Nanobody design against a Planctomycetia DNA lyase

The nanobody covered a surface made of a helix near the N-terminus, neighbouring strands, and helices and loops late in the chain of its target, a Planctomycetia DNA-(apurinic or apyrimidinic site) lyase. All structures and outcomes here were computed, with each effect judged by comparing modelled interfaces, and none was measured.

Target sequence: MPEGHKTHFLARQHTDWFAGQSLKVTSPQGRFRGDARKVSGRVMDRCEAIGKHLFYHFENDRLIHVHLGRYGKYRMHSTPPPAPVGLVRMRWVGQTWSLDLNGPTTCRVIDRQTREEVIGKLGPDPLAEGSPARKKALVWETVRVSGKPIGALVLDQSVVAGVGNIFRAELFFELGLDPRTPGIELGKATFDSLWKSLVKMMRTGLKYGKIITVTAKEAGAPRATLEGRDRFRVYGKASCPRCDRSIETIEIAARKLYWCPGCQG

Starting nanobody: EVQLVESGGGVVQPGGSLRLSCVASRIPIRFNNMAWYRQTPGNQRDWLATILFGGSTEYADSVKGRFTVSRDNAKNTVYLQMNSLRPEDTALYYCRDTFYDYWGQGTLVTVSS

Structure prediction before any mutation:
Amino acid sequence: MPEGHKTHFLARQHTDWFAGQSLKVTSPQGRFRGDARKVSGRVMDRCEAIGKHLFYHFENDRLIHVHLGRYGKYRMHSTPPPAPVGLVRMRWVGQTWSLDLNGPTTCRVIDRQTREEVIGKLGPDPLAEGSPARKKALVWETVRVSGKPIGALVLDQSVVAGVGNIFRAELFFELGLDPRTPGIELGKATFDSLWKSLVKMMRTGLKYGKIITVTAKEAGAPRATLEGRDRFRVYGKASCPRCDRSIETIEIAARKLYWCPGCQG
Amino acid sequence: EVQLVESGGGVVQPGGSLRLSCVASRIPIRFNNMAWYRQTPGNQRDWLATILFGGSTEYADSVKGRFTVSRDNAKNTVYLQMNSLRPEDTALYYCRDTFYDYWGQGTLVTVSS
Repeated sequence: MPEGHKTHFLARQHTDWFAGQSLKVTSPQGRFRGDARKVSGRVMDRCEAIGKHLFYHFENDRLIHVHLGRYGKYRMHSTPPPAPVGLVRMRWVGQTWSLDLNGPTTCRVIDRQTREEVIGKLGPDPLAEGSPARKKALVWETVRVSGKPIGALVLDQSVVAGVGNIFRAELFFELGLDPRTPGIELGKATFDSLWKSLVKMMRTGLKYGKIITVTAKEAGAPRATLEGRDRFRVYGKASCPRCDRSIETIEIAARKLYWCPGCQG
Repeated sequence: EVQLVESGGGVVQPGGSLRLSCVASRIPIRFNNMAWYRQTPGNQRDWLATILFGGSTEYADSVKGRFTVSRDNAKNTVYLQMNSLRPEDTALYYCRDTFYDYWGQGTLVTVSS
């Protein structure tokens, strides 16, 4: 599942691969065809990530807005690309490389005003540019007055952008924090620890291009070698690595949360 | 089809050096995570080195200080410079794209007196 580390990783890749190029943009499946015509043949200047959203800036103030959702997937090819595989929503053909996108929840051409409306509804993104102190303060101001559980608040993209279900589970386990704790009851010291851990986890995820929450010592192996569930402490695990109790699930904000009741309850 | 093709293997005496290359086709290696592994007969593949998209490198303890991973984005190629080679470095050497999970076919390195 793509979270903010993935969108920021893709934004850097796609900026490097395609910026400054005129792109042929099409929709092999057809659903994006009308929008593709608005940008095809135009220069793409950069890609930016904000939370789980990707914005591709084209000349003439048009942007492609992508949200991958659960199933959105990019495939890269040398130019010329092969025949499309599956239902390709958006295809780019650049000078050296080509790009296919399958299965996004959002893929549309927007203007700058629509981008501002989208990002105006988002909380701070820990990985985006901007003052770290200001980002922390804005999130704290929302958390400290909220009656909602902290497990719901960190998934709320209007509170903090780019956190999904894996970061949520791993964060609360690291802190030994009960995810049902209301924001108003959290306290500043606990929030400071939460924020520090969250930023560190997300930066590590970006560095490796995948979420890794265990240390090399915990895993008995270098972080670069870790795959699958070996990257995690609690997410998708049967047993708690700290106390050996069964990992349980609870539903918070309509999403399953893996947690250890012994360590966090 | 995506291919990673390793080359530069051969026979070398202990203390010698080799430079392995991994040429990628139909997938860019620029701003991507690439790794080197090796395998001896009857054993699992052992991780040796990774170069991350940002340029940071990591090495297995067994090769740290002797091996250097690098990349040439213009040639779509990853390198493994191997110095101070030992008989225990004899293996089939593979490169891997750790993000898209593609593997090469391997290149053989033999270190013998």

Numbering runs sequentially along each chain, without an antibody scheme. Every swap was in the binder, and each candidate was built on and compared with the best design so far, called the reference.

S56D+T98E improved predicted binding greatly. In CDR2, Ser56 had only grazed target Lys207, while Thr98 in CDR3 had no stable partner. The new acids formed salt bridges with target Lys207 and Lys210 respectively, so charge pairing probably drove the gain. Both were carried forward.

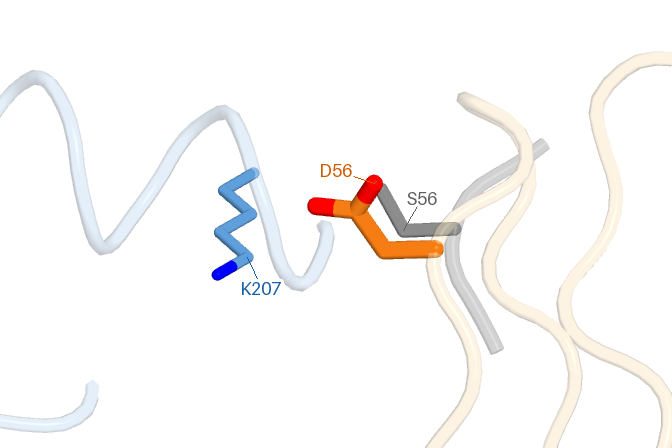
S56D beside target Lys207, with the old side chain gray, the new one orange and target residues blue. The close-ups each come from a single predicted structure, whose polar contacts are dashed; only those that persist from model to model count as bonds in the text.

With R30H+F31W+F53W, predicted binding improved. In CDR1, His30 replaced a salt bridge to target Asp16 with a hydrogen bond, and Trp31 added contact with target Phe9 and a hydrogen bond to Asp16. In CDR2, Trp53 stayed against target Phe9 and Leu206, reached Arg12 and hydrogen-bonded to the backbone of Leu206 and Lys207. Unlike phenylalanine, tryptophan has a ring NH to donate, which may have helped. This became the reference.

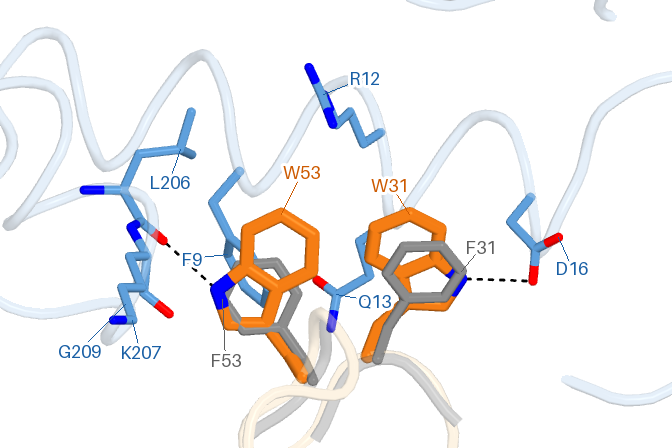
F31W and F53W among target Phe9, Arg12, Asp16, Leu206 and Lys207.

R26K+L52M reduced predicted binding. Lys26 in CDR1 still touched target Ser78 but lacked the arginine's hydrogen bond. Met52 in CDR2 kept only target Tyr208 from the leucine's Lys207 and Tyr208 contacts. Either loss could have mattered, and the reference stayed.

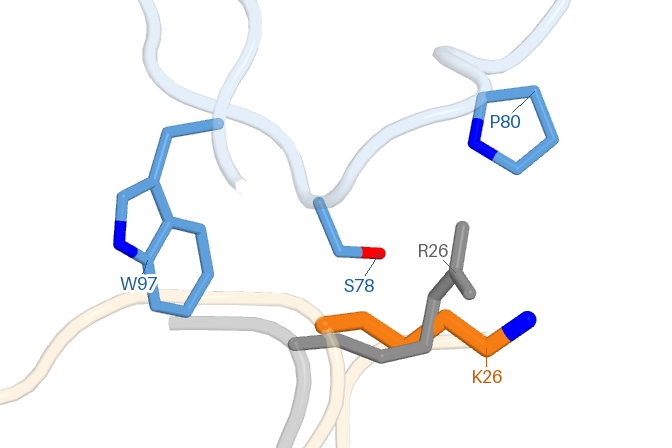
R26K near target Ser78, Pro80 and Trp97.

Predicted binding also fell with R26I+F99Y+Y100F. Ile26 bonded to target Ser78 through its backbone instead of its side chain. In CDR3, Tyr99 gave up the phenylalanine's contact with target Phe9, and Phe100 lost the tyrosine's contact with target Met76, suggesting a looser loop.

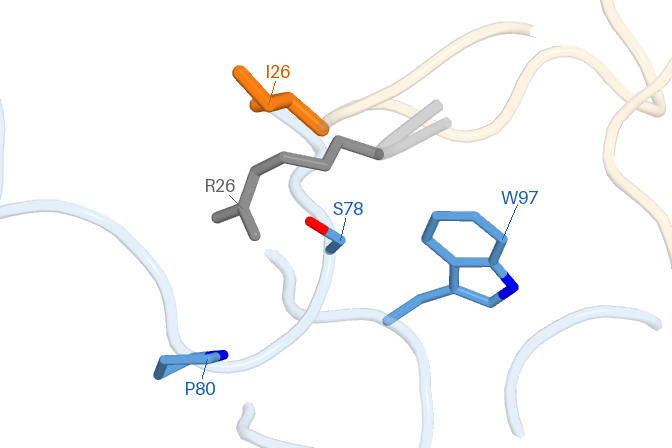
R26I near target Ser78, Pro80 and Trp97.

I27L+W31E lowered predicted binding. Leu27 in CDR1 lost the isoleucine's contact with target Met76. Glu31 gained a salt bridge to target Arg12, but left Phe9 and sat close to Asp16, where repulsion may have offset that gain.

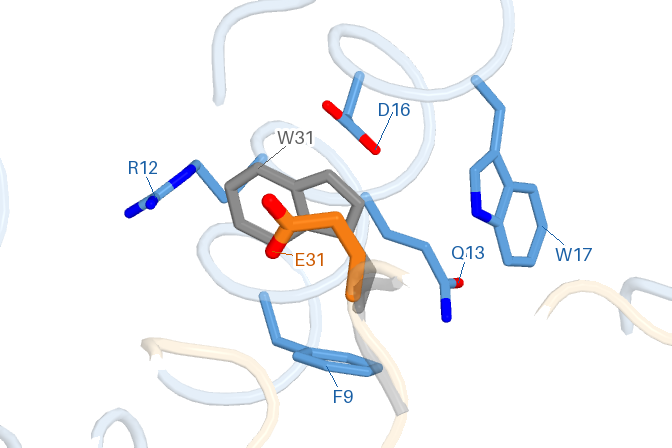
W31E beside target Arg12, Gln13 and Asp16.

For R26S+H30R+W31N, predicted binding improved by a large margin. Ser26 moved from target Ser78 to a backbone pairing with His77, and the restored Arg30 recovered its salt bridge to target Asp16. Asn31 gave up the tryptophan's contact with target Phe9 but hydrogen-bonded to both Arg12 and Asp16, as suits a neutral amide that can donate and accept. Binder Glu1 also reached target His77 and Pro82, and binder Ile27 reached Trp17. CDR1 seemed better seated, though no single swap could be credited. This became the reference.

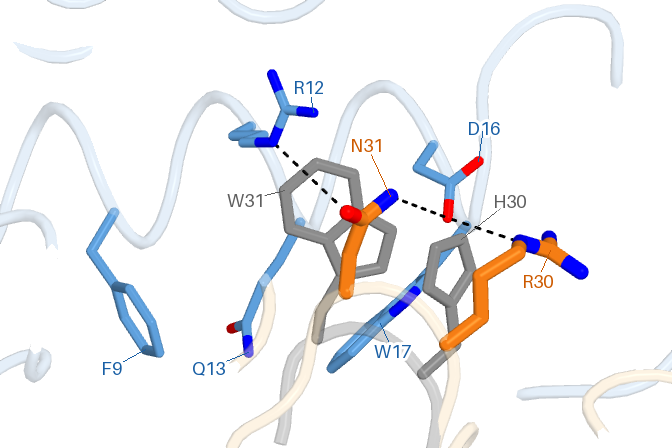
W31N and H30R beside target Arg12, Gln13, Asp16 and Trp17.

S26L+E58D+Y100P reduced predicted binding sharply. Leu26 shifted back to target Ser78. In CDR2, Glu58 had hydrogen-bonded to target Tyr208 and the backbone of Arg223 and Ala224, which aspartate was apparently too short to reach. By now Tyr100 lay against target Trp17, Tyr74 and Met76 and hydrogen-bonded to Gln13, and proline kept none of this.

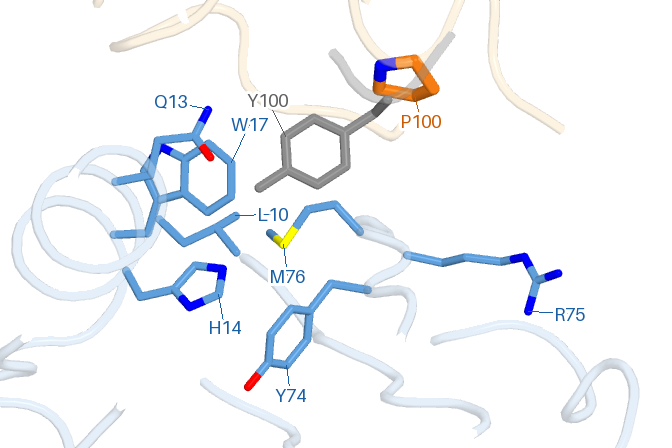
Y100P near target Gln13, Trp17, Tyr74 and Met76.

I27V+N32K+T50K left predicted binding much reduced, and the complex could not be modelled with confidence. In the reference, Ile27 touched target Trp17 and Met76, Asn32 in CDR1 hydrogen-bonded to target Gln13, and Thr50 in CDR2 touched target Ala224. Long, charged lysines may have fitted poorly, but no reliable contacts could confirm that.

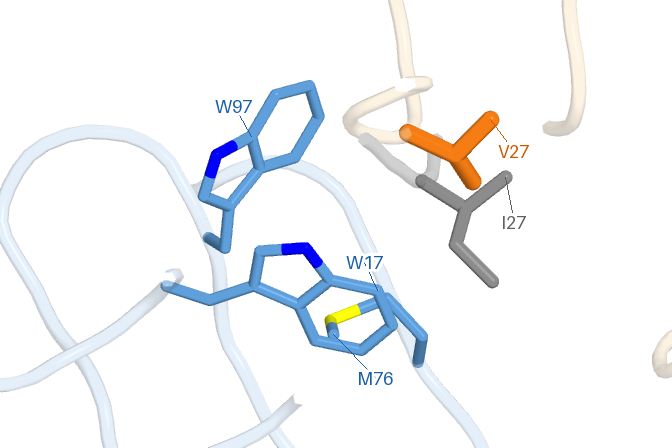
I27V near target Trp17, Met76 and Trp97.

A large drop in predicted binding followed F99Q+Y100K. Phe99 had covered target Lys6, Phe9 and Leu10, whereas glutamine retained only Phe9. Lys100 merely brushed target Tyr74. Flexible polar chains were probably poor substitutes for rings on this largely nonpolar patch.

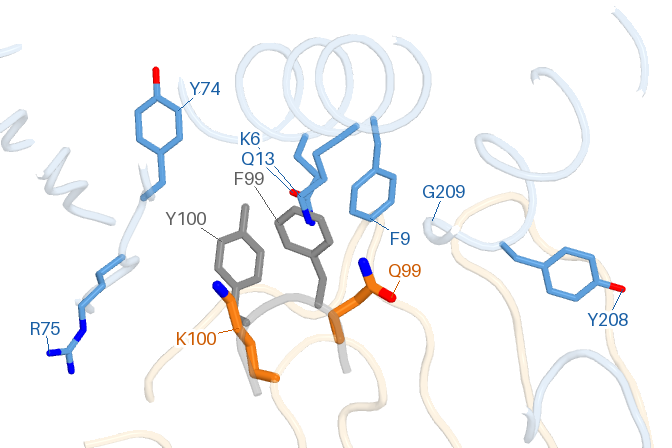
F99Q and Y100K near target Lys6, Phe9, Gln13 and Tyr74.

I27G+L52H+Y102H strongly reduced predicted binding. Gly27 had no side chain to cover target Trp17 and Met76. In CDR3, His102 lost the tyrosine's contact with target Arg75 and its hydrogen bond to the Met76 backbone. His52 kept the leucine's partners, so the other swaps were likelier causes.

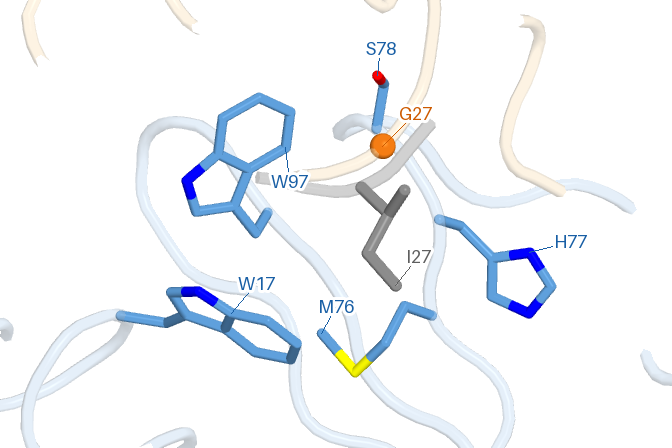
I27G near target Trp17, Met76 and Ser78.

With D56K+R96K+F99V, predicted binding fell steeply. Lys56 lost the salt bridge to target Lys207, as expected from reversing the charge. Lys96 in CDR3 preserved the arginine's salt bridge to target Glu227 but approached the like-charged Lys210. The smaller Val99 held target Phe9 and touched Gly209, leaving Lys6 and Leu10.

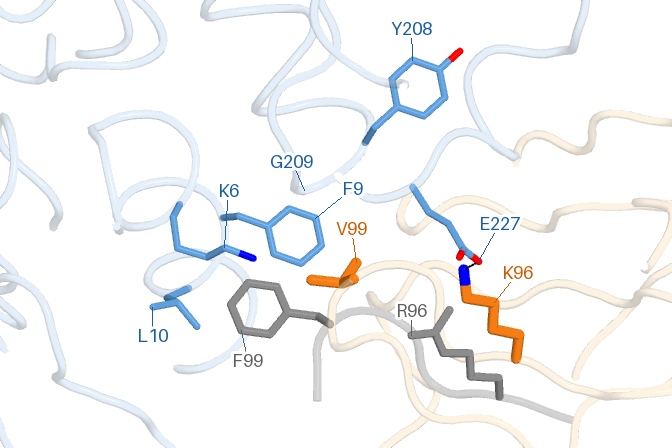
F99V and R96K near target Lys6, Phe9, Leu10 and Glu227.

R30K+N32S+Y100S reduced predicted binding considerably. Lys30 still touched target Asp16 but formed no salt bridge, so positive charge alone seemed insufficient. Ser32 lost the asparagine's hydrogen bond to target Gln13 and its contact with Trp17, and Ser100 kept none of the tyrosine's partners.

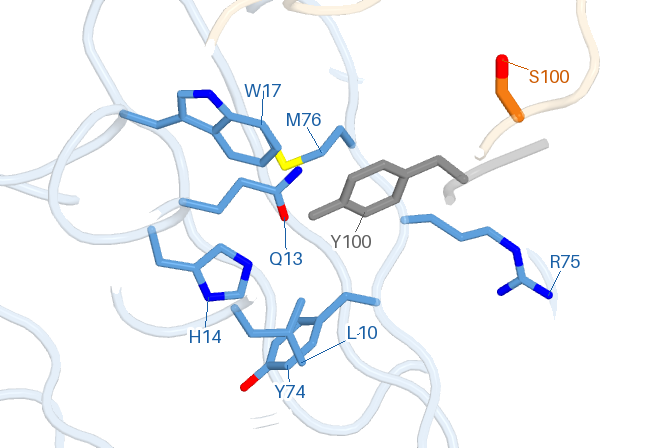
Y100S near target Gln13, Trp17, Tyr74 and Met76.

Predicted binding was much lower for L52M+F99L+Y100T. This time Met52 retained both target Lys207 and Tyr208. Leu99, however, only skimmed target Lys6 and Gln13, and Thr100 made no lasting contact. Leucine's hydrophobicity apparently could not stand in for a flat ring.

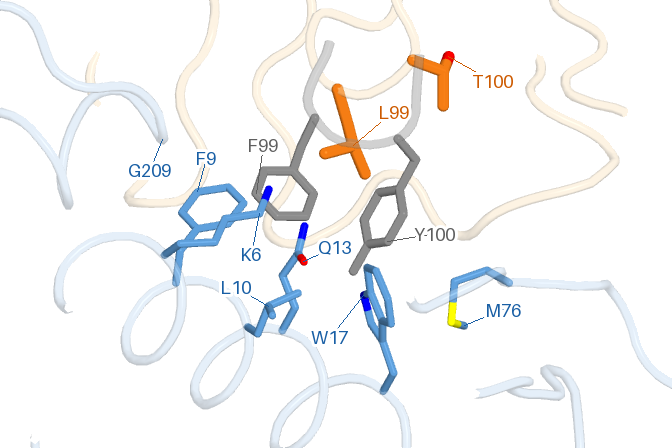
Y100T and F99L near target Lys6, Phe9, Trp17 and Met76.

P28W+W53M brought a marked reduction in predicted binding. Trp28 in CDR1 kept the proline's contacts with target Trp17 and Trp97 and added Thr96, but binder Glu1 and Ser26 lost their hydrogen bonds to target His77. Met53 still touched target Phe9 and Arg12, yet lacked the ring NH and no longer bonded to the Leu206 and Lys207 backbone.

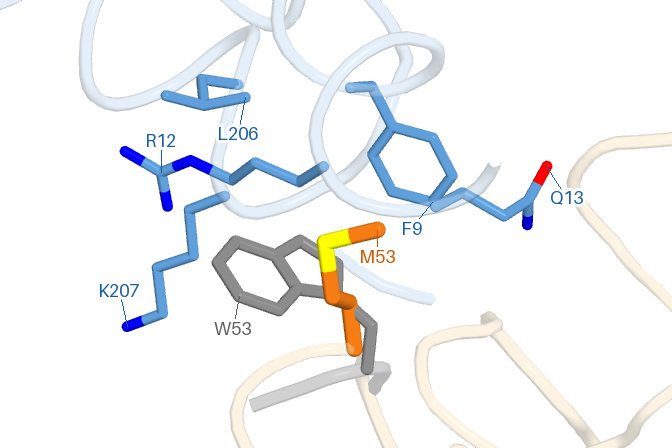
W53M near target Phe9, Arg12, Leu206 and Lys207.

S26G+L52Q+F99Y cut predicted binding substantially. Gly26 kept the backbone pairing with target His77, and Gln52 and Tyr99 kept their predecessors' partners. Binder Glu1 did leave target His77 and Pro82, and binder Asn33 left Phe9, but the contacts did not fully explain so large a drop.

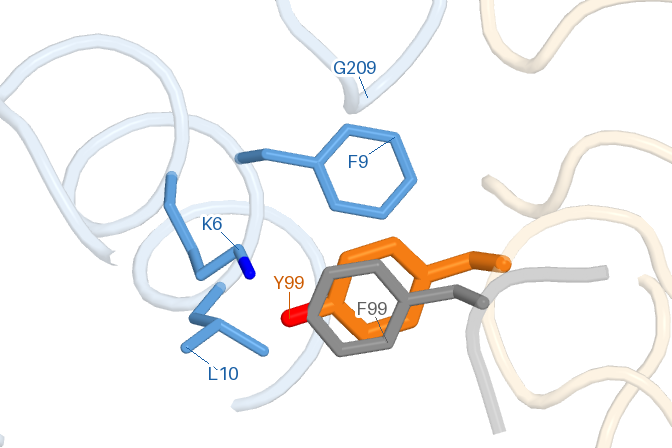
F99Y beside target Lys6, Phe9 and Leu10.

Predicted binding dropped heavily with E58D+F99Y+Y100F. Asp58 again missed the glutamate's hydrogen bonds, and Tyr99 lost target Lys6. Phe100 stayed on target Trp17 and Met76 but, lacking a hydroxyl, lost the Gln13 hydrogen bond, along with the Tyr74 contact. Even these conservative swaps seemed to disturb the fit.

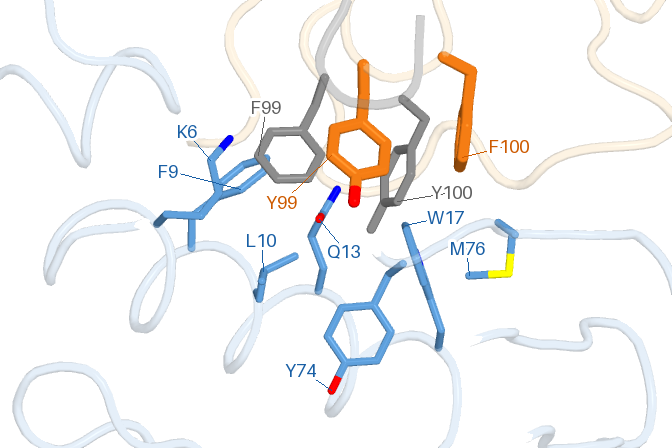
Y100F and F99Y near target Lys6, Phe9, Gln13, Trp17 and Met76.

I27G+Y59H+Y102N greatly reduced predicted binding. Gly27 again left target Trp17 and Met76, and Asn102 lost the tyrosine's contacts with target Arg75 and Met76. Tyr59 in CDR2 had only grazed target Pro222, so losing that contact with histidine probably mattered less.

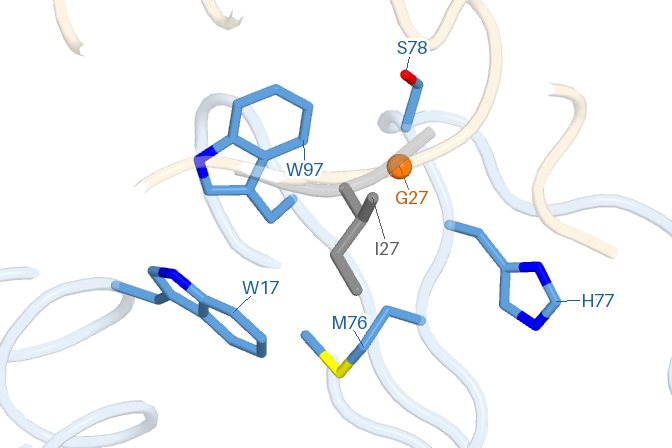
I27G near target Trp17, Met76, Ser78 and Trp97.

The best design overall was the reference established by R26S+H30R+W31N. It differed from the start by R26S+F31N+F53W+S56D+T98E, with greatly improved predicted binding and a confidently modelled interface.

Final nanobody: EVQLVESGGGVVQPGGSLRLSCVASSIPIRNNNMAWYRQTPGNQRDWLATILWGGDTEYADSVKGRFTVSRDNAKNTVYLQMNSLRPEDTALYYCRDEFYDYWGQGTLVTVSS

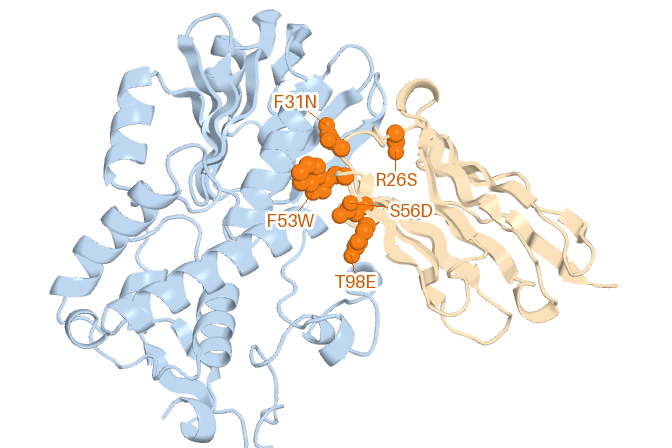
The final complex, with the target pale blue, the binder pale orange and side chains that differ from the start as orange spheres.

Because swaps always came in groups, the preferences at single positions were inferences. The predictions favored acids at binder positions 56 and 98 facing target Lys207 and Lys210, with binder Arg96 paired to target Glu227 and binder Glu58 reaching target Tyr208 and the nearby backbone. Along the target's N-terminal helix, they favored Arg30, the neutral amides Asn31 and Asn32, the hydrogen-bonding ring of Trp53, and Phe99. Around target Trp17 and the strand from Tyr74 to His77, they favored the binder's small Ser26, hydrophobic Ile27 and Pro28, and Tyr100 and Tyr102, which combined ring contacts with hydrogen bonds. They argued against shortening binder Ile27 or Glu58, replacing the CDR3 aromatics even with close relatives, and placing an acid beside target Asp16 or a lysine opposite target Lys207.